# A minibinder against a Bathyarchaeota PIN domain protein

An arginine sits next to the N-terminal methionine of the target, a PIN domain-containing protein from Candidatus Bathyarchaeota archaeon. Beside it lie a short leucine-bearing helix and strands with exposed hydrophobic side chains. The binder is a helical minibinder of 93 residues. None of these binders has been made or assayed, so every structure and outcome is a prediction.

Target sequence: MRVELLRGLRGRIVIVIDASALAKFILKEEGWERIADFLRAGTISVDHIVKEVANVIWRRLMRKEISLEDARRMFEAMREVIGKAVVIEDEMDYIDDAFEISIRRGVTVYDSLYIALSGNMKLKLLTADEVQAQAASAEEVHTIILR

Starting binder: SRRKVTEEDIEKLQEAAVKLYDAILEKLPDLSAEKKQFLLKYLLHSNDKDLEKGFEGIKQFLKFAKENFEDVDDPEIKEAIKELEEAVEEVEQ

This is the structural model for those sequences.
Amino acid sequence: MRVELLRGLRGRIVIVIDASALAKFILKEEGWERIADFLRAGTISVDHIVKEVANVIWRRLMRKEISLEDARRMFEAMREVIGKAVVIEDEMDYIDDAFEISIRRGVTVYDSLYIALSGNMKLKLLTADEVQAQAASAEEVHTIILR
Amino acid sequence: SRRKVTEEDIEKLQEAAVKLYDAILEKLPDLSAEKKQFLLKYLLHSNDKDLEKGFEGIKQFLKFAKENFEDVDDPEIKEAIKELEEAVEEVEQ
Repeated sequence: MRVELLRGLRGRIVIVIDASALAKFILKEEGWERIADFLRAGTISVDHIVKEVANVIWRRLMRKEISLEDARRMFEAMREVIGKAVVIEDEMDYIDDAFEISIRRGVTVYDSLYIALSGNMKLKLLTADEVQAQAASAEEVHTIILR
Repeated sequence: SRRKVTEEDIEKLQEAAVKLYDAILEKLPDLSAEKKQFLLKYLLHSNDKDLEKGFEGIKQFLKFAKENFEDVDDPEIKEAIKELEEAVEEVEQ
């Protein structure tokens, strides 16, 4: 596979990251350190990831699990991480494939965007969501699952 | 007209492009995050399941590299750009 050629020459994995994995990193949830290594190697995602992670932070704030000050810091950190370590693709380039995947696998169109990107670029998908991983595997997209 | 791009064409182009990518990152450790992301983006586009889009990704990678790094005084970067340029020309003929 072409991805393995890139990895072999650099000794690193370049991978698609979804919102569950990026949120885990931003919120410093258990296991976040493994995600740091992938971000240093370089990752790719769709622009929808920005809205999804922001909404995770917002939900934590609304549930009073974090302070307003923490929510703002996390949002700023998310913007910095994306600007430095996540290549952003236009979701409109993947939406047709994502729609068909969502129908086949019974997952949301939003989740299917990451699977469509992974399949199109022949890259593995980094996810913290088991349902996402199962849908990706059914689409023959290899996953790295964060537990 | 130009012949259709094959998997073998893309493999050879990717090998040259990765060599250039590695040289740029090694020789220019202070390269801006923006430029690193553009290099990676176009390199990853070479993996597109549509081989013609993959070839366009390679050509965009080369164009970006020439615009930003052709004047860098480093023989490894200069040689890697030339090698990729020649490989692209071979496919386009």

Binder helix 1 meets target R2 and L9, helix 2 runs from target K84 across V87 to M121, and the following loop reaches target N120. Mutations are always in the binder. Each candidate is compared with the baseline, the best design so far, and carries paired mutations, so neither can be judged alone.

## Helix 2 and its surroundings

The first candidate is Q37V+L43V. Q37 hydrogen-bonds to the target backbone at I82, G83 and V86 and leans on V87, while L43 touches target L6. Predicted affinity is lower, and the complex cannot be modelled reliably. Valine cannot make glutamine's side-chain hydrogen bonds and has less reach than leucine; either may matter.

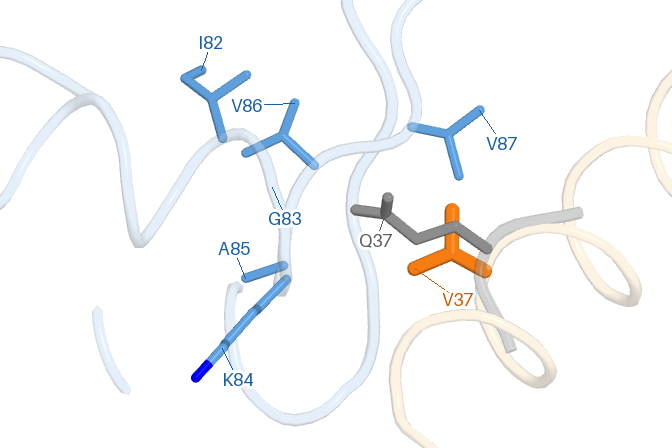
Q37V beside target I82 through V87, with the old side chain gray, the new one orange and target residues blue. Dashes in these pictures mark polar contacts in a single prediction; some don't hold up in repeat predictions, and the text doesn't count them.

F38L+L51W changes residues in helices 2 and 3 that have no consistent contact with the target. Computed binding goes up, and this becomes the baseline. Neither new side chain engages the target, and Q37 loses its bond to target G83, so the contacts do not explain the gain.

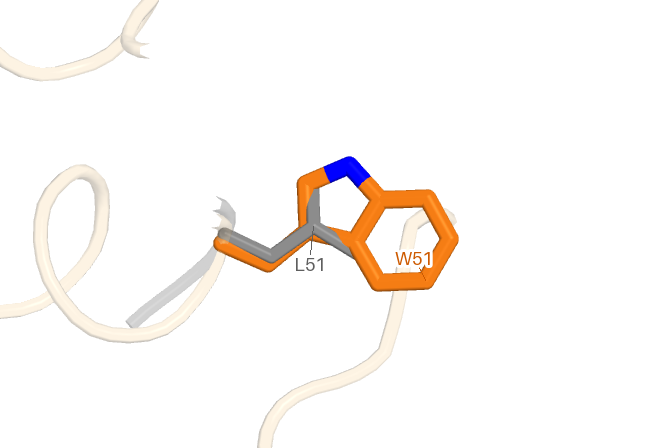
L51W, with no target residue near enough to draw.

## The loop after helix 2

In D48E+K49W, the old D48 hydrogen-bonds to target N120 and rests on M121. K49 forms a salt bridge with target D97 and meets N120 through both packing and a backbone hydrogen bond. Computed binding goes down. E48 keeps the aspartate's contacts, while W49 keeps the backbone bond and touches target M1. New contacts elsewhere, including binder W51 against target K122, apparently do not repay the loss of lysine's salt bridge and packing.

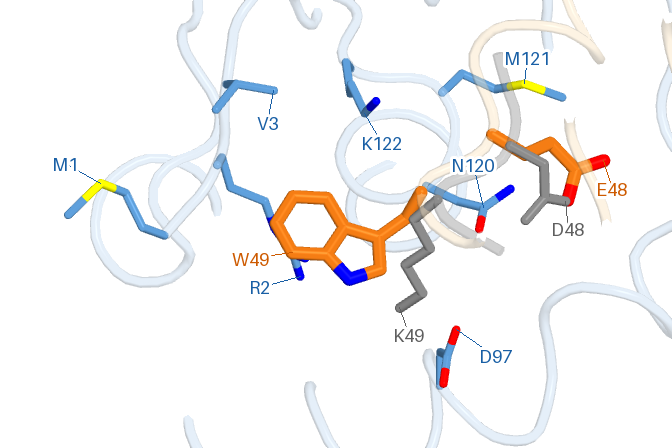
D48E+K49W among target M1, R2, D97, N120, M121 and K122.

E15K+D48F pairs a helix 1 residue that has no stable target contact with the same aspartate at target N120 and M121. Predicted affinity is higher, and both mutations join the baseline. F48 gives up the hydrogen bond but lies against M121, and K15 grazes target E4. An aromatic ring plausibly suits the methionine better than a carboxylate does, and lysine may complement the glutamate.

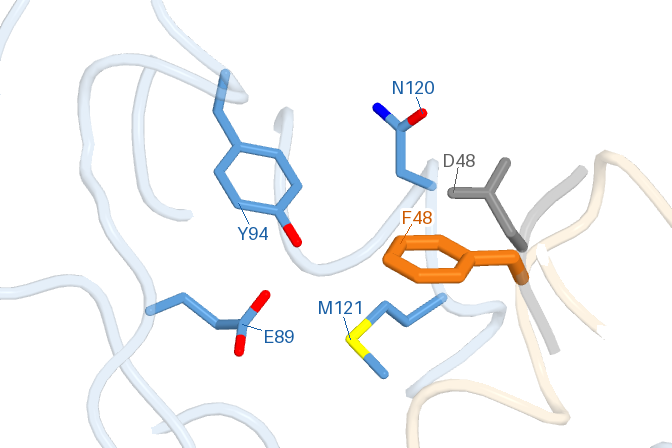
D48F near target E89, Y94, N120 and M121.

Next comes I10V+K49R. I10 brushes target M1; K49 holds its backbone bond to target N120 and now lies against N120 and K122. Predicted affinity is much lower, with no dependable placement of the binder. Both substitutions are conservative, and contacts offer no explanation.

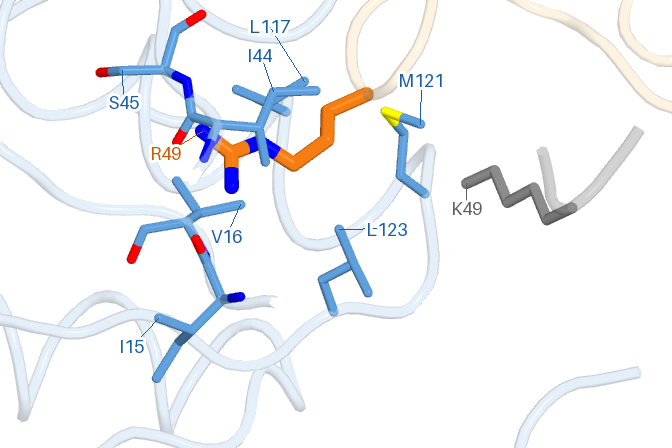
K49R, with the variant overlaid on the baseline pose, near target I44, L117, M121 and L123.

## The target strand and its neighbors

Q14H+Q37H replaces Q14, which touches target M1, and Q37, which bonds to the target backbone at I82, G83, V86 and V87. Computed binding falls sharply. H14 meets target L5, and H37 bonds to the backbone at G83 and K84 instead. Binder K41 also loses its links to target I88 and E89. A rigid imidazole probably cannot reproduce the reach of glutamine's amide.

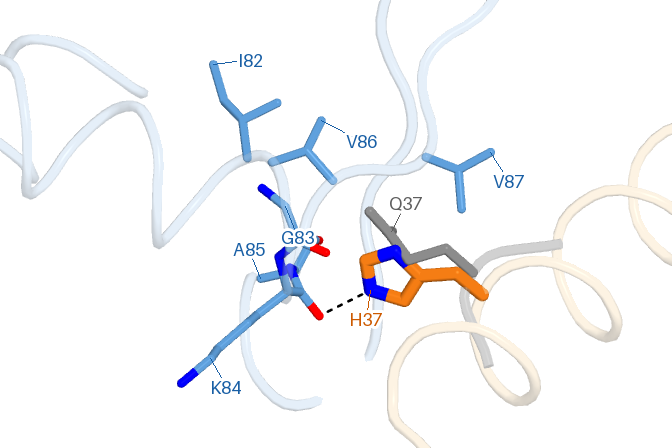
Q37H alongside target I82 through V87.

Q37M+L40T changes that glutamine together with L40, which rests on target V87. The result is a large drop in predicted affinity. M37 lies along target K84 through V87 without hydrogen bonding, and T40 touches target L5 and V87. Binder D22 gains a salt bridge to target R12, but Y21 and L44 lose contact with target L9 and I44, respectively. Packing seems a poor substitute for the amide's bonds, though the smaller, polar threonine may share the blame.

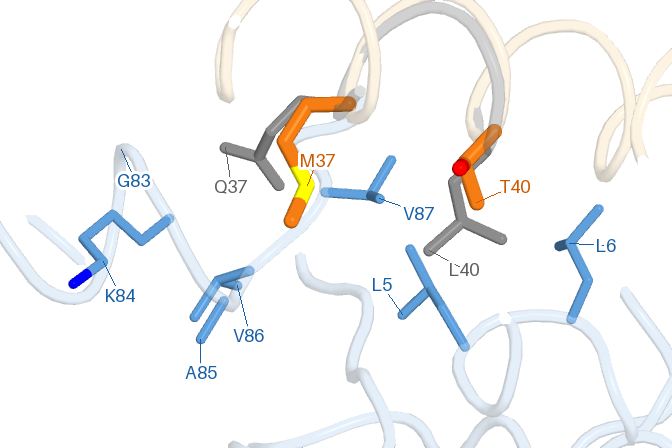
Q37M+L40T near target L5, L6 and G83 through V87.

For V18E+K41V, the old V18 sits against target G8. K41 lies over target V87, bonds to the I88 backbone and forms a salt bridge with E89. Computed binding goes far down. The binder adopts a different pose, with E18 paired to target R10 and R40, and V41 against E80. Adding charge at a snug contact while removing lysine's polar links likely destabilizes the original arrangement.

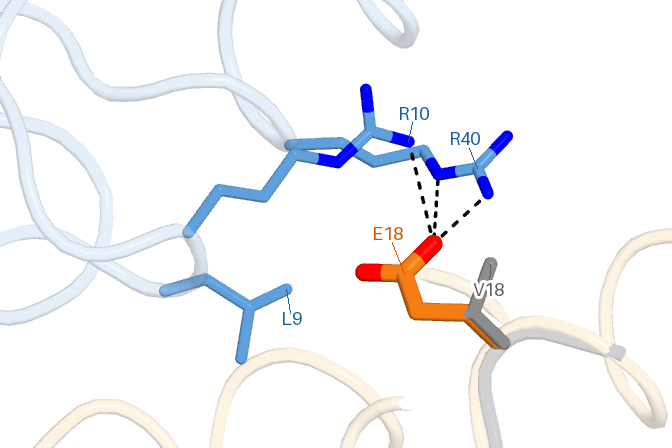
V18E near target L9, R10 and R40, with the old binder overlaid on the new pose.

## The target's N-terminal helix and flanking loops

In D22E+L43Y, D22 bonds through its backbone to target R10, and L43 nestles against target L5 and L9. Predicted affinity drops steeply, and the binder's position is uncertain. Tyrosine may be too bulky and polar for this leucine patch.

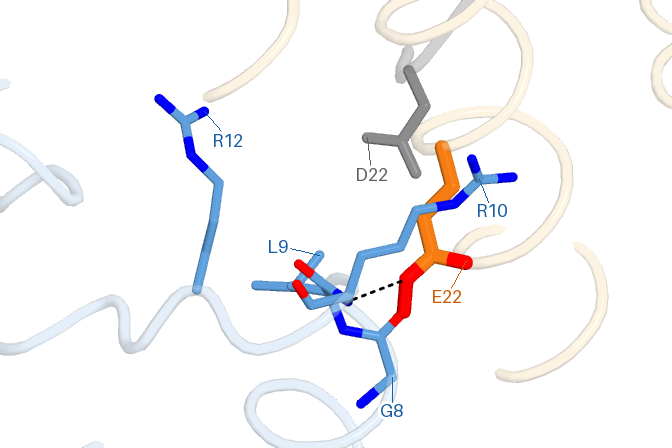
D22E beside target G8, L9, R10 and R12.

L43V+N47E alters the same leucine and N47, which touches target L5 and bonds to the M121 backbone. This candidate has far lower predicted affinity and no reliable pose. Valine may underfill the patch, and glutamate lacks asparagine's side-chain hydrogen-bond donor.

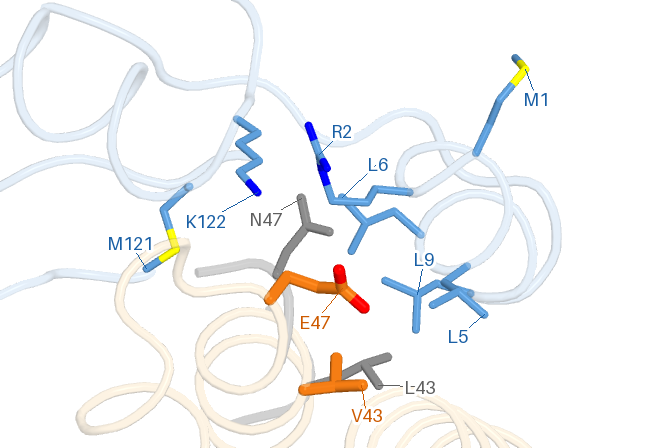
L43V+N47E among target M1, R2, L5, L6, L9, M121 and K122.

D22P+W51L replaces the aspartate whose backbone bonds to target R10 and restores the original leucine at 51, where tryptophan has no lasting target contact. Computed binding goes up, making this the baseline. P22 rests against R10, and L51 skims target R2. Binder I10 and Q14 now meet R2, and K15 settles against target E4, although L44 loses target I44. Proline may reshape helix 1 and seat it better, but the reversion could also contribute.

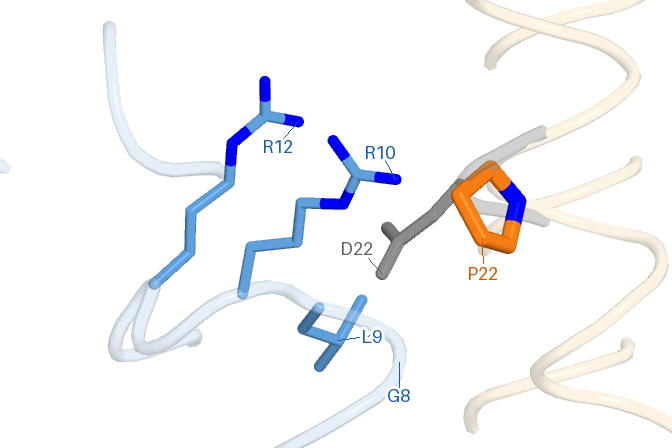
D22P beside target G8, L9, R10 and R12.

## Edges and center of the interface

E26I+K49R replaces E26, salt-bridged to target R10, and K49, which lies against target N120 and K122. Predicted affinity is much lower. I26 makes no persistent contact. R49 keeps the backbone bond to N120 and adds one to the target G119 backbone, but loses lysine's packing. Binder F48 loses target Y94 and N120, and S46 loses target R2. The missing salt bridge and a displaced loop are both plausible costs.

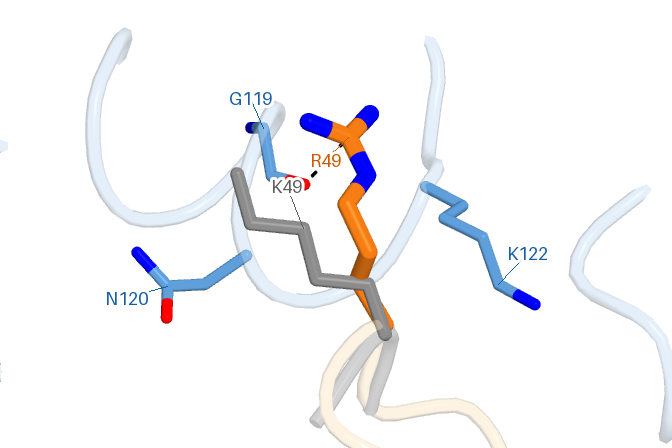
K49R near target G119, N120 and K122.

In L40S+S46D, L40 covers target V87 and the backbone of S46 bonds to target R2. Computed binding goes down heavily, leaving no trustworthy model of the complex. Serine likely leaves the valine poorly covered; aspartate's effect is unclear.

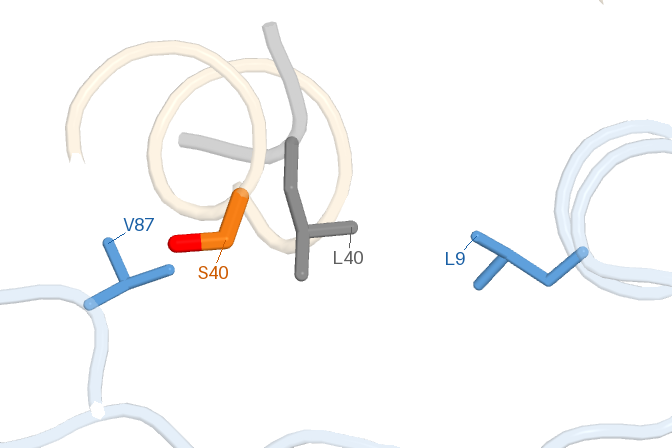
L40S near target L9 and V87, with the variant overlaid on the baseline pose.

L25I+L44A changes L25, in slight contact with target R12, and L44, which presses on target V14. A steep fall in predicted affinity follows. I25 has no regular contact, and A44 only grazes target I44, M121 and L123. Binder K15, V18 and E26 lose their partners too, suggesting that a gap at the hydrophobic center may loosen helix 1.

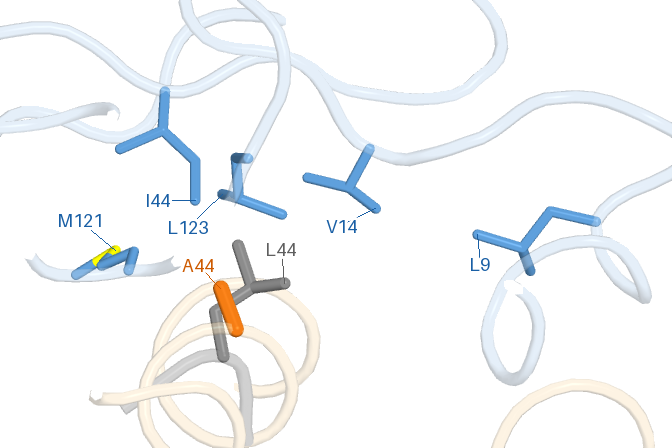
L44A among target L9, V14, I44, M121 and L123.

With I10Y+P22Y, the residues replaced lie against target R2 and R10, respectively. Computed binding is far weaker, and no pose is convincing. The large rings may crowd helix 1 away from the target.

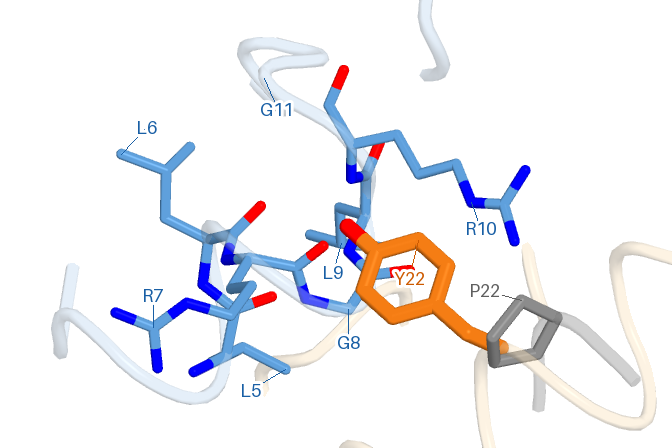
P22Y beside target L5 through G11, with the variant overlaid on the baseline pose.

H45A+N47D removes H45, which touches and hydrogen-bonds to target E89. It also replaces N47, which contacts target M1 and L5 and bonds to R2 and to the backbones of R2 and M121. Predicted affinity plunges, and the binding mode is unresolved. Alanine cannot bond to E89, and aspartate matches asparagine's shape without its donor, so lost hydrogen bonds are a likely cause.

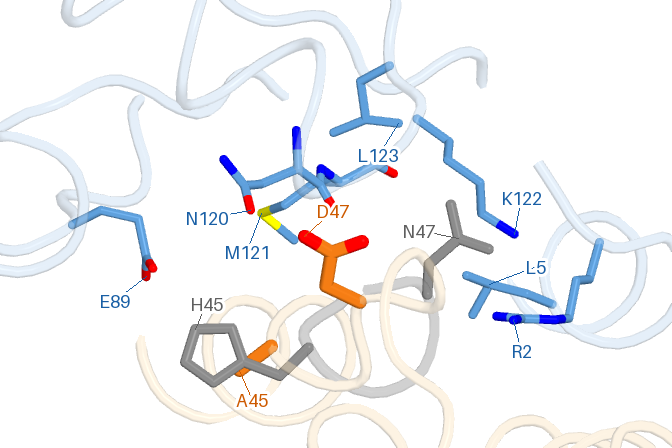
H45A+N47D near target R2, L5, E89 and N120 through L123, with the variant overlaid on the baseline pose.

## Aromatic contacts

In Y21F+F48M, Y21 rests on target L9, and F48 spans target Y94, N120 and M121. Computed binding goes down by a wide margin, with no firm pose. Methionine may lack the flat surface this spot favors, or the tyrosine hydroxyl may have a role the contacts do not reveal.

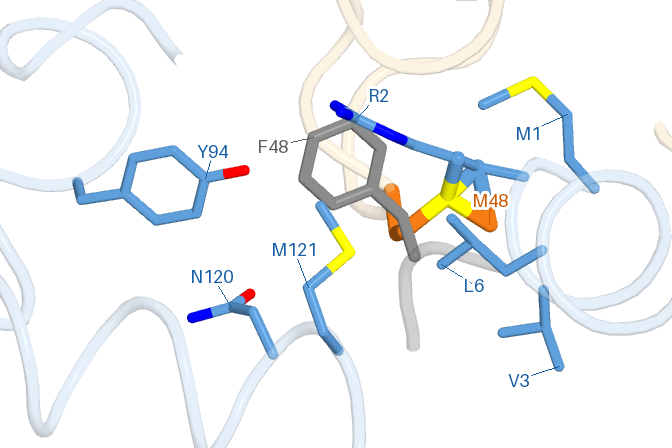
F48M near target R2, Y94, N120 and M121.

Y21M+K49S replaces the tyrosine on target L9 and the lysine against target N120 and K122. Predicted affinity is far lower, and the binder cannot be placed with confidence. Serine is probably too short for lysine's packing, and methionine may fit L9 less well.

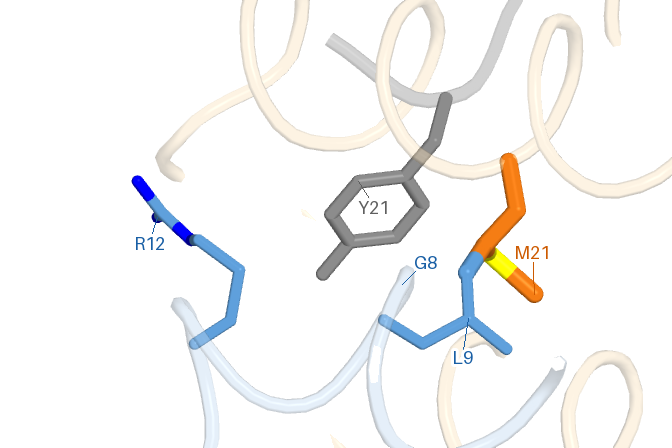
Y21M beside target G8, L9 and R12.

## What the target favors

The best design comes from D22P+W51L and differs from the start by E15K+D22P+F38L+D48F. Its predicted affinity is far higher than the starting binder's, and its interface is modelled with confidence.

Final binder: SRRKVTEEDIEKLQKAAVKLYPAILEKLPDLSAEKKQLLLKYLLHSNFKDLEKGFEGIKQFLKFAKENFEDVDDPEIKEAIKELEEAVEEVEQ

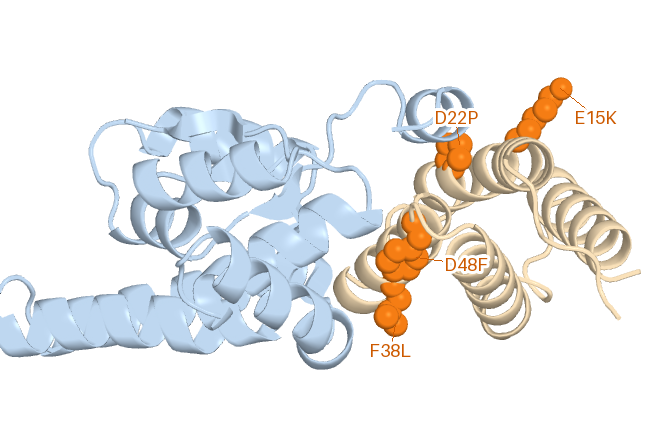
The final complex, with the target pale blue, the binder pale orange and side chains changed from the start as orange spheres.

Within the limits of paired mutations, the predictions favor a hydrophobic center on helix 2, with leucines at 40, 43 and 44 covering target V87, L5 and V14. Around it they favor neutral amides, Q37 and N47, that bond to exposed target backbone, along with K41 and H45 facing target E89. The loop does best with phenylalanine at 48 against target Y94 and M121, and lysine at 49 beside target N120 and K122.

On helix 1, the favored set places I10 and Q14 on target R2, K15 at target E4, compact V18 on target G8, Y21 on target L9, and P22 and E26 at target R10.

The predictions argue against shrinking the central leucines, putting tyrosine at 10, 22 or 43, introducing acids at 18 or 47, and replacing Q37 or K49. Even conservative swaps appear in candidates with much lower computed binding, so side-chain length and hydrogen-bonding pattern seem to matter as much as chemical class.